# Editing a nanobody against a bacterial UPF0235 protein

The target is the bacterial UPF0235 protein EDR02_08970: MRAILSDHPDGAVIEILCQPGAVRNELVGVHSDALKIRLSAPPERGRANRMLCGYVAEVLGVSRGDVRVQSGTRSRRKRLLVVAKSAKDVLVKVADALHRQA

The starting nanobody, numbered sequentially along its chain: QVQLVETGGGSVQAGDSLTLSCAASERISSFLVIGWYRQVPGKEREPVAALRISDGATNYADSVEGRFTISRDNAKNTMYLRMSSLKPEDTAVYYCAALLRLRGYGLKEYWGQGTQVTVSS

Here is the predicted structure of the unmutated complex.
């Protein structure tokens, strides 16, 4: 089992599994030890990554500039850095987001 | 490893009430969020109700608010979905779900196998 969240010197890292080509952006749940997100992604990679970071920031209630792709820019499985937040803080926000989608 | 087992599904008439139960193999007080989802054949699974364990806050889909109630009994390790004023549109397979924090800031979502609810006109 791999951790979905981990501490980082600059904040916390989230494991993300992207599913592009959706009608809308959607937080799906926890799949394969990652937070699964559907994106209404444009065909180009850079726009999908920017859309992902913006959506994750919205879902977590943090500033758009506080969410960055840490690794996996060319992969469906990505790691995002949430700046200046602990893994514990981000875990609470993720749990709240999954609660709100009900 | 958490196991969730739904019971209480069945066939009822429109306007009836039905309560679903979900027994958990772990203490419910250790979960972060518990919830119920439903799925109609040919459609995606949709959220119905959720309860945040830390403060008991509830959230409901617009289509069921005022008719359905999520609750729990910590002593019995069981969560419930009380459904009243049932409509044919509520016909679906209902799943309970639980979100658990794992060691090292892991998160894991556990799902039951589902129970059928059928509401006839």
């Amino acid at each position: 089992m791999r951790a979905i969240l981990s501490d980082h010197p600059d904040g916390a890292v989230i494991e993300i599994l992207c599913q592009p080509g959706a009608v809308r952006n959607e937080l799906v749940g926890v799949h394969s030890d990652a937070l699964k997100i559907r994106l209404s992604a444009p065909p180009e990679r850079g726009r999908a990554n920017r859309m992902l970071c913006g959506y994750v920031a919205e879902v977590l209630g943090v500033s758009r500039g506080d969410v960055r792709v840490q690794s996996g820019t060319r992969s469906r499985r990505k790691r995002l850095l949430v700046v200046a937040k602990s893994a514990k803080d981000v875990l609470v926000k993720v749990a709240d987001a999954l609660h709100r989608q009900a | 490893q958490v196991q969730l087992v739904e019971t209480g599904g069945g066939s009822v008439q429109a306007g009836d009430s039905l309560t679903l139960s979900c027994a958990a193999s772990e203490r419910i007080s250790s979960f972060l969020v518990i919830g119920w989802y439903r799925q109609v054949p040919g459609k995606e699974r949709e959220p119905v109700a959720a309860l945040r364990i830390s403060d008991g806050a509830t959230n409901y889909a617009d289509s069921v608010e005022g008719r359905f109630t999520i609750s729990r009994d910590n002593a019995k390790n069981t969560m419930y979905l009380r459904m009243s004023s049932l409509k044919p549109e509520d016909t679906a397979v209902y799943y309970c779900a639980a979100l658990l924090r794992l060691r090292g800031y892991g998160l894991k979502e556990y799902w039951g196998q589902g129970t059928q609810v059928t509401v006839s006109s």

All structures and effects on binding here are computed estimates, untested by experiment.

## 1. N59->W, Y105->K, E109->F

Binder N59, in CDR2, hydrogen-bonds to the backbone of target H99, R100 and A102. In CDR3, Y105 rests against target L5, A87 and K88, while E109 grazes G29 and V30. Would these edits help or hurt the interaction?

Hurt, badly, the prediction says, and no reliable pose emerges. Tryptophan may disrupt the asparagine's bonds, and lysine could repel target K88, but neither effect is isolated.

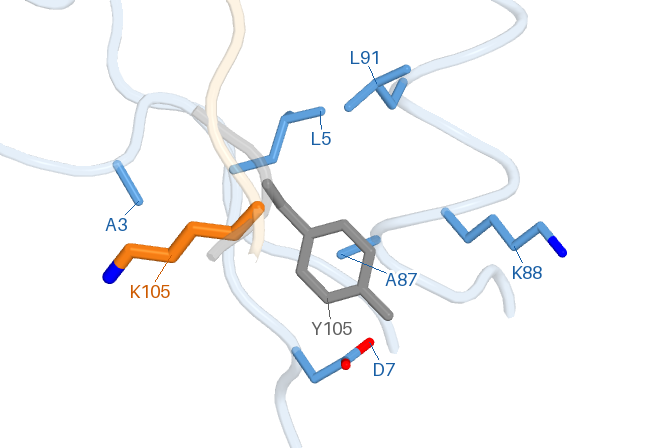
Y105->K on the earlier pose near target L5, A87 and K88, with the old side chain gray, the new orange and target residues blue. Throughout, dashed lines are the polar contacts of just the one model drawn; the discussion ignores those that don't recur across predictions.

## 2. R103->K, G104->A

In CDR3, R103 has no lasting target contact, and G104 brushes target A3 and L5. Are these small changes likely to strengthen binding?

No, they probably weaken it, leaving the pose uncertain. Contacts explain little; perhaps the loop needs glycine's flexibility.

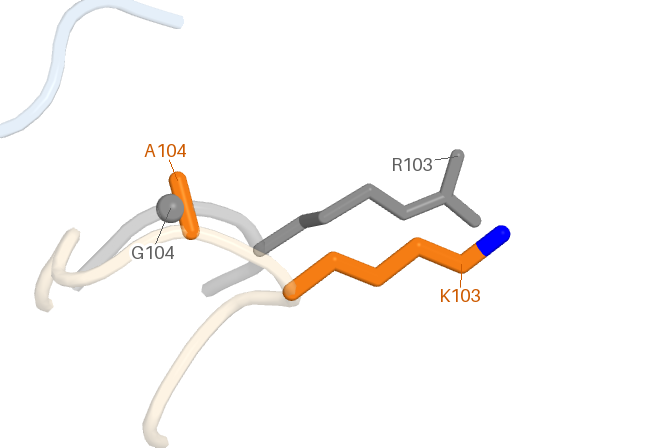
G104->A and R103->K, with no target residue close enough to draw.

## 3. N59->Y, L99->R

Binder N59 bonds to the target's tail, and CDR3's L99 lies against target A95 and L98. Gain, loss or no change?

A large predicted loss, without a trustworthy pose. Arginine brings charge to a nonpolar patch and tyrosine cannot reproduce asparagine's bonding geometry, so either could be responsible.

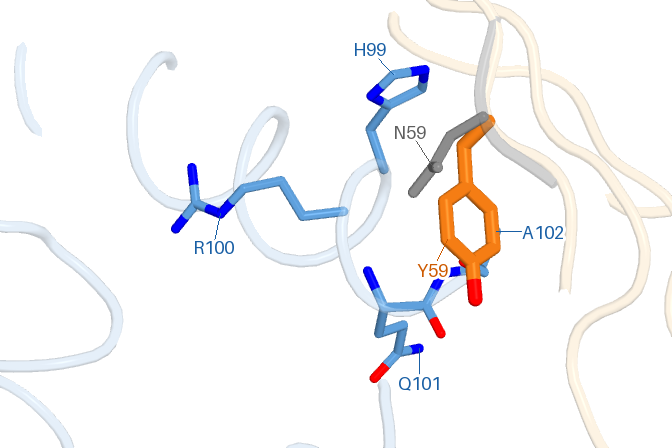
N59->Y on the earlier pose, beside target H99 through A102.

## 4. N59->H, G104->R

Binder N59 holds the target's backbone, while G104 only skims target A3 and L5. What do histidine and arginine do to binding?

They are predicted to impair it, and the placement becomes doubtful. Histidine can hydrogen-bond, but its ring may fit poorly; losing glycine could also matter.

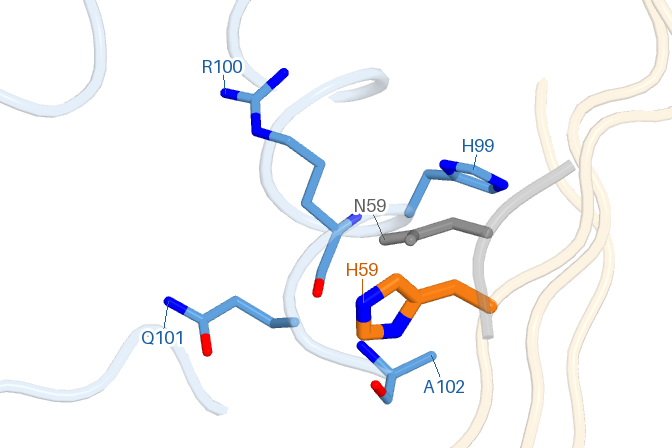
N59->H beside target H99 through A102.

## 5. T58->S, Y105->V, G106->P

CDR2's T58 grazes target H99. Binder Y105 covers target L5, A87 and K88, and G106 lightly meets A3, I4 and L91. Is this variant weaker or stronger?

Much weaker, as modeled, with no dependable pose. Proline restricts the backbone and removes its hydrogen-bond donor, which might distort CDR3.

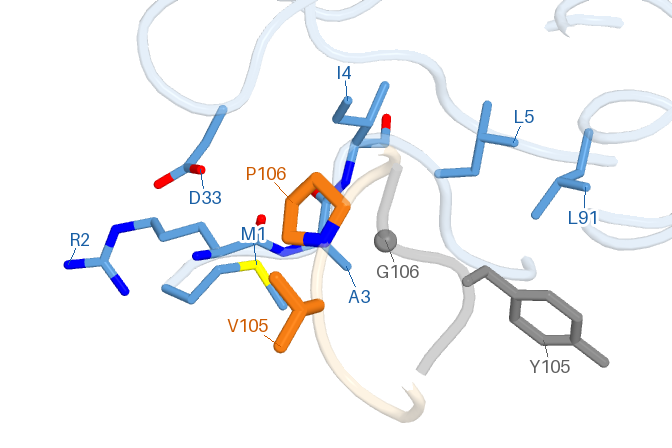
Y105->V and G106->P on the earlier pose, near target A3, I4, L5 and L91.

## 6. A50->G, Y105->F

CDR2's A50 touches target H99, and Y105 sits against target L5, A87 and K88. Does trimming a methyl and a hydroxyl do anything to binding?

Yes, it is expected to weaken it, and the pose is unresolved. Either the small contact at 50 or the polar group at 105 may be useful.

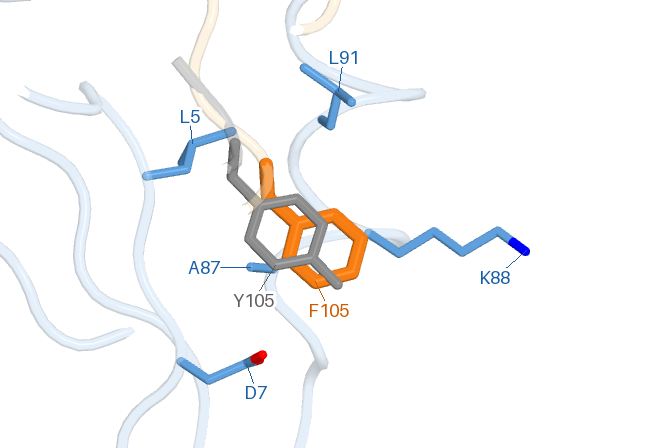
Y105->F near target L5, D7, A87 and K88.

## 7. L51->I, L99->A, G106->Y

CDR2's L51 hardly reaches target H99. Binder L99 contacts target A95 and L98, and G106 skims A3, I4 and L91. Would these edits help or hurt?

Hurt, by prediction, with no convincing pose. Alanine offers less nonpolar surface, and tyrosine might crowd the glycine's place.

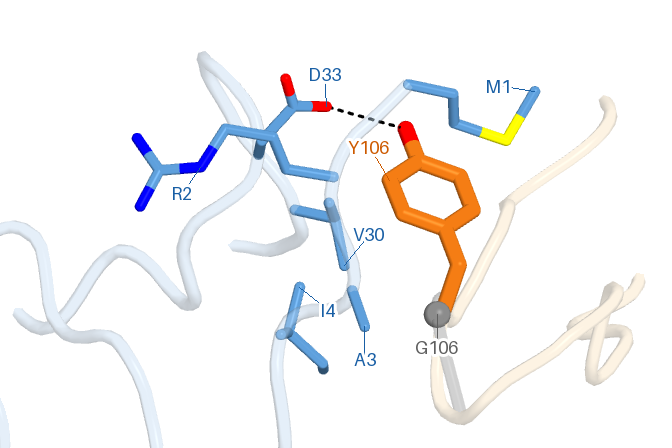
G106->Y near target M1, A3, I4 and D33.

## 8. N59->L, R101->Y

Binder N59 bonds to the target's tail, and CDR3's R101 leans on target L91. Are leucine and tyrosine likely to strengthen binding?

No, they probably weaken it greatly, and no firm pose appears. Leucine is near asparagine's size but has no side-chain hydrogen bonds to offer, a plausible cause alongside the edit at 101.

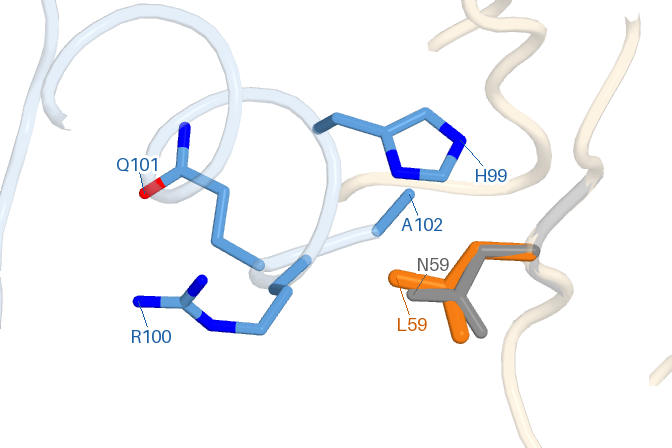
N59->L on the earlier pose, beside target H99 through A102.

## 9. L51->F, G104->E

Binder L51 grazes target H99, and G104 brushes target A3 and L5. Gain, loss or no change?

A predicted loss, with an unreliable pose. Such faint contacts suggest an effect on the binder's own shape. The starting design remains the running best.

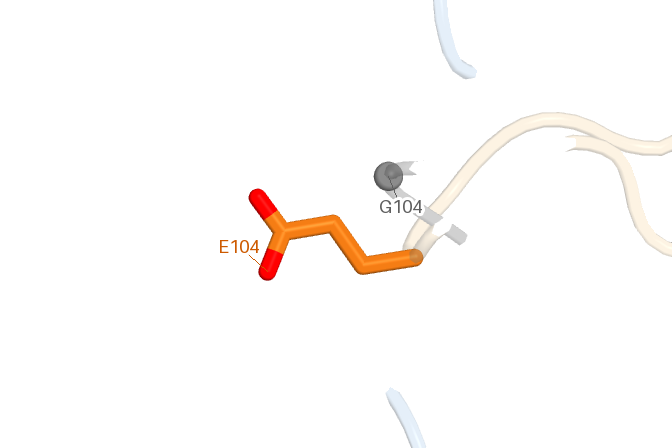
G104->E on the earlier pose, with no target residue near enough to show.

## 10. L100->A, R103->G, E109->Q

CDR3's L100 and R103 lack steady target contacts, and E109 just reaches target G29 and V30. What do these edits do to binding?

They enhance predicted binding greatly, and all three enter the running best. Positions 100 and 103 still make no steady contact, but Q109 hydrogen-bonds to target V30's backbone. In the framework, Y37 gains a bond to target Q101 and E44 meets target R38. Binder N59 adds a bond to target H99 while losing those to R100 and A102.

Glutamine can donate a hydrogen bond where glutamate cannot, and the smaller residues may let CDR3 settle. The credit cannot be divided.

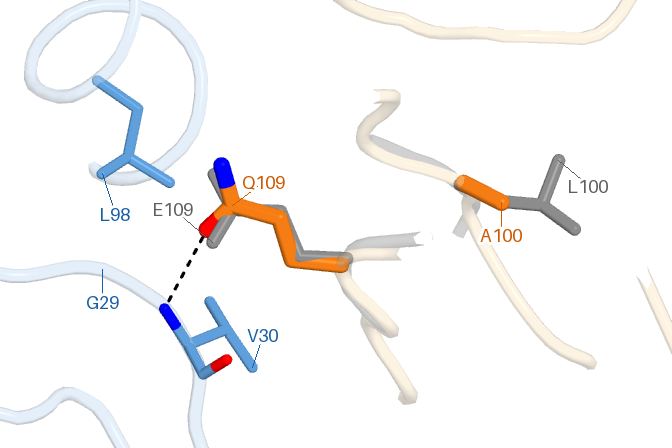
E109->Q and L100->A, with target G29, V30 and L98.

## 11. A100->S, Y105->N

Binder A100 has no steady target partner. Y105 now hydrogen-bonds to target D7 and contacts L5, A87 and K88. Weaker or stronger with serine and asparagine?

Stronger, as computed, and both edits carry forward. S100 stays out of contact. N105 leaves target L5 but keeps D7, A87 and K88, suggesting that a compact polar group suffices.

Binder L107 trades side-chain contact with target I4 for a backbone hydrogen bond, and E44 trades its R38 contact for a salt bridge with target K36. Against this, Q109 loses its bond to target V30, and R101 approaches the like-charged target K88.

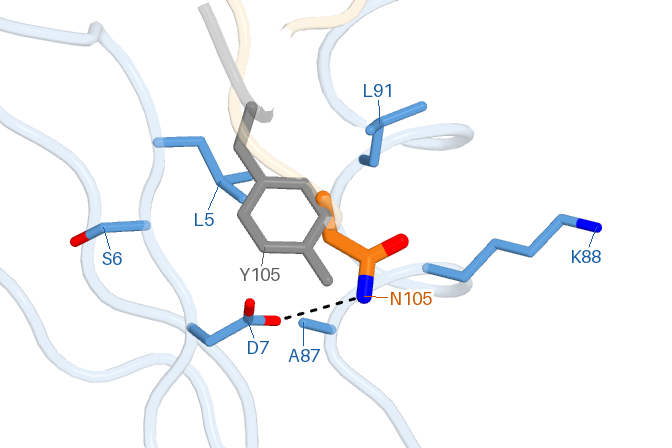
Y105->N near target L5, D7, A87 and K88.

## 12. A50->L, Q109->M

Binder A50 touches target H99, and Q109 rests on target V30. Do these edits do anything to binding?

Yes, they are predicted to strengthen it, giving a new running best. L50 reaches both target H99 and A102, while M109 keeps V30. Binder N59 also meets target A102, though CDR1's V33 loses target A95. Leucine plausibly fills space beside the tail, and methionine suits a nonpolar valine; either may contribute.

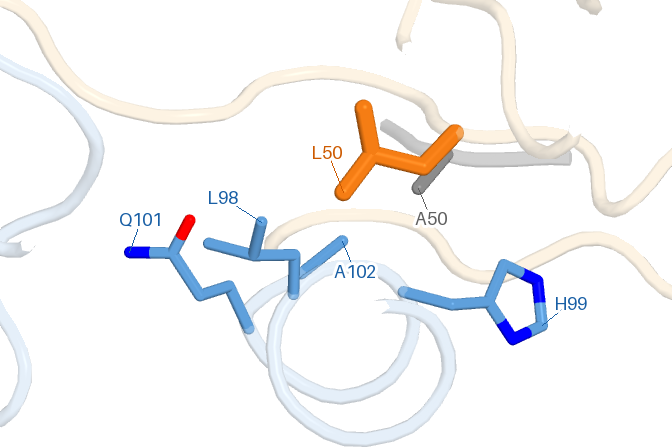
A50->L beside target L98, H99, Q101 and A102.

## 13. L51->V, L107->M

Binder L51 grazes target H99. CDR3's L107 forms backbone hydrogen bonds with target I4 and L5 and nestles against L5, L91 and V94. Would these edits help or hurt?

Neither, really, in the prediction, so the running best stands. V51 remains peripheral. M107 keeps the backbone bonds, L91 and V94, exchanging side-chain contact with L5 for I4 and A95. A few contacts appear elsewhere without evident benefit. This patch seems to accept either flexible nonpolar side chain.

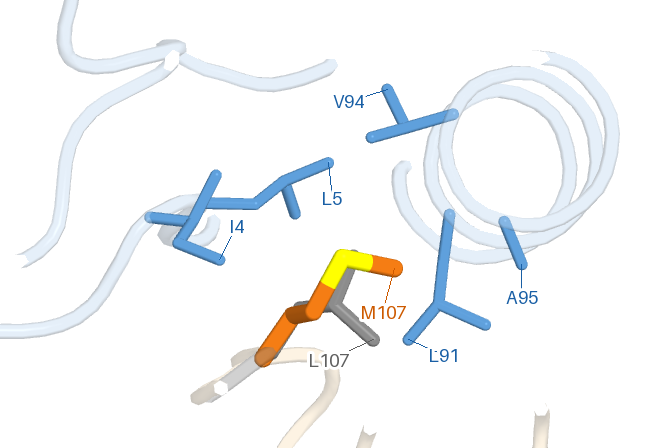
L107->M among target I4, L5, L91, V94 and A95.

## 14. L50->A, N105->Y

Binder L50 contacts target H99 and A102; N105 bonds to target D7 and touches A87 and K88. Is restoring the original residues likely to strengthen binding?

No, it probably weakens it greatly. A50 loses target A102, while Y105 keeps the D7 bond and regains L5. This supports the value of L50, N105 or both, without separating them.

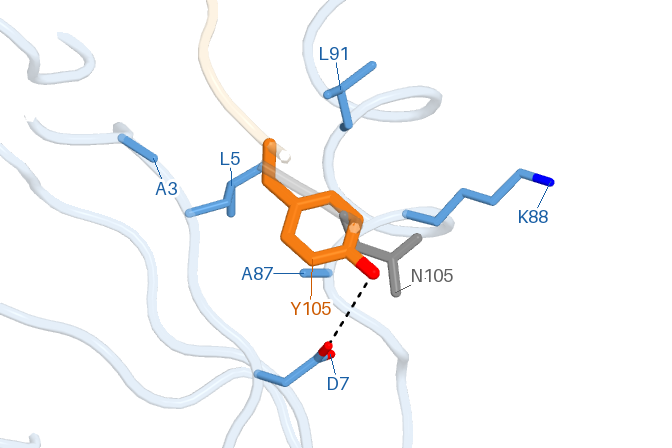
N105->Y near target L5, D7, A87 and K88.

## 15. L51->G, M109->F

Binder L51 only brushes target H99, and M109 lies against target V30. Gain, loss or no change?

A large predicted loss. Both contacts persist, and L50 even gains a backbone bond to target H99, so contacts do not explain it. Glycine may loosen CDR2, or the rigid ring may fit less well.

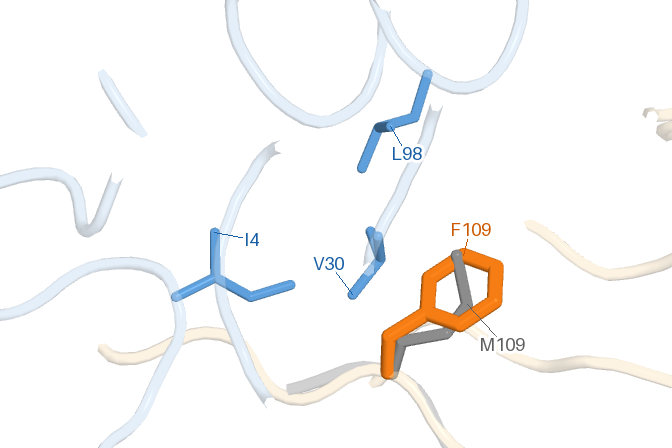
M109->F near target I4, V30 and L98.

## 16. T58->A, G104->E, L107->W

Binder T58 grazes target H99, and G104 grazes D7. L107 bonds to the backbone of target I4 and L5 and contacts L91 and V94. What do these edits do to binding?

They are predicted to impair it severely, and the binder adopts a different pose. A58 has no steady contact, E104 makes a backbone bond with target R76, and W107 bonds to target C18's backbone amid Q19, P20, P43 and R76. Tryptophan may be too bulky for the original patch, though it is not tested alone.

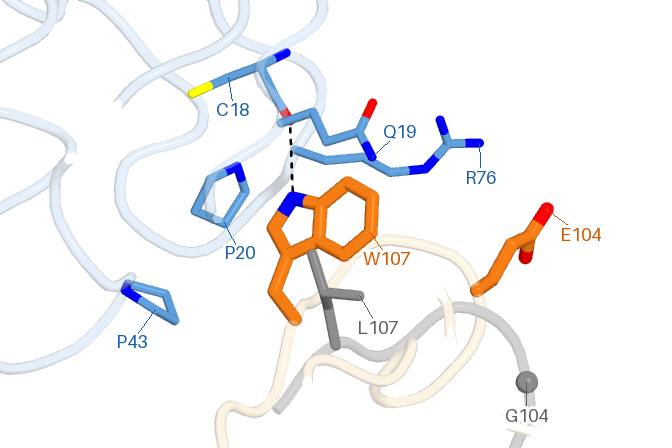
L107->W and G104->E, with the old binder laid onto the new pose near target C18, Q19, P20, P43 and R76.

## What this target wants

The overall best is variant 12, carrying A50->L, L100->S, R103->G, Y105->N and E109->M: QVQLVETGGGSVQAGDSLTLSCAASERISSFLVIGWYRQVPGKEREPVALLRISDGATNYADSVEGRFTISRDNAKNTMYLRMSSLKPEDTAVYYCAALSRLGGNGLKMYWGQGTQVTVSS

Its modeled interface is confident, and its predicted binding is far better than the start's.

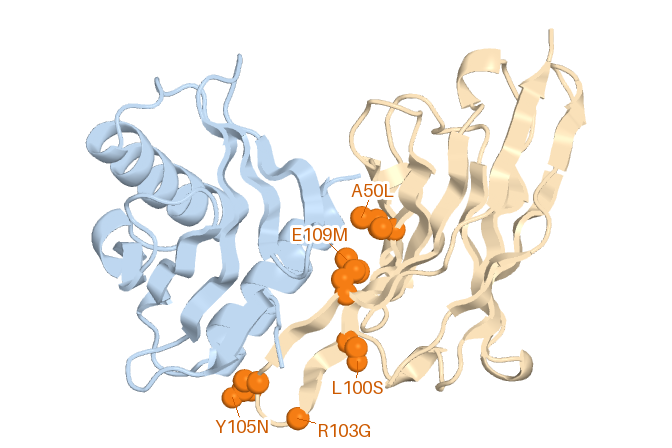
The final complex, target pale blue and binder pale orange, with side chains changed from the start as orange spheres.

The predictions favor enclosing the target's last helix and tail. Binder V33, L50, R52, A57 and N59 surround target H99, with R52 salt-bridging D96. Leucine appears to suit position 50 and asparagine 59.

In CDR3, they favor nonpolar L99 against target A95 and L98, leucine or methionine at 107 against L91 and V94, and methionine at 109 against V30. The backbone at 107 pairs with target I4 and L5, a small polar residue at 105 meets D7, and small residues appear welcome at 100 and 103. Around the edge, binder E44 pairs with target K36 and R38, K108 with D33, and Y37 with Q101.

The predictions discourage replacing binder N59, L99, G104 or G106, and placing glycine at 51, tryptophan at 107 or phenylalanine at 109. Each warning comes from combined edits, so none is established alone.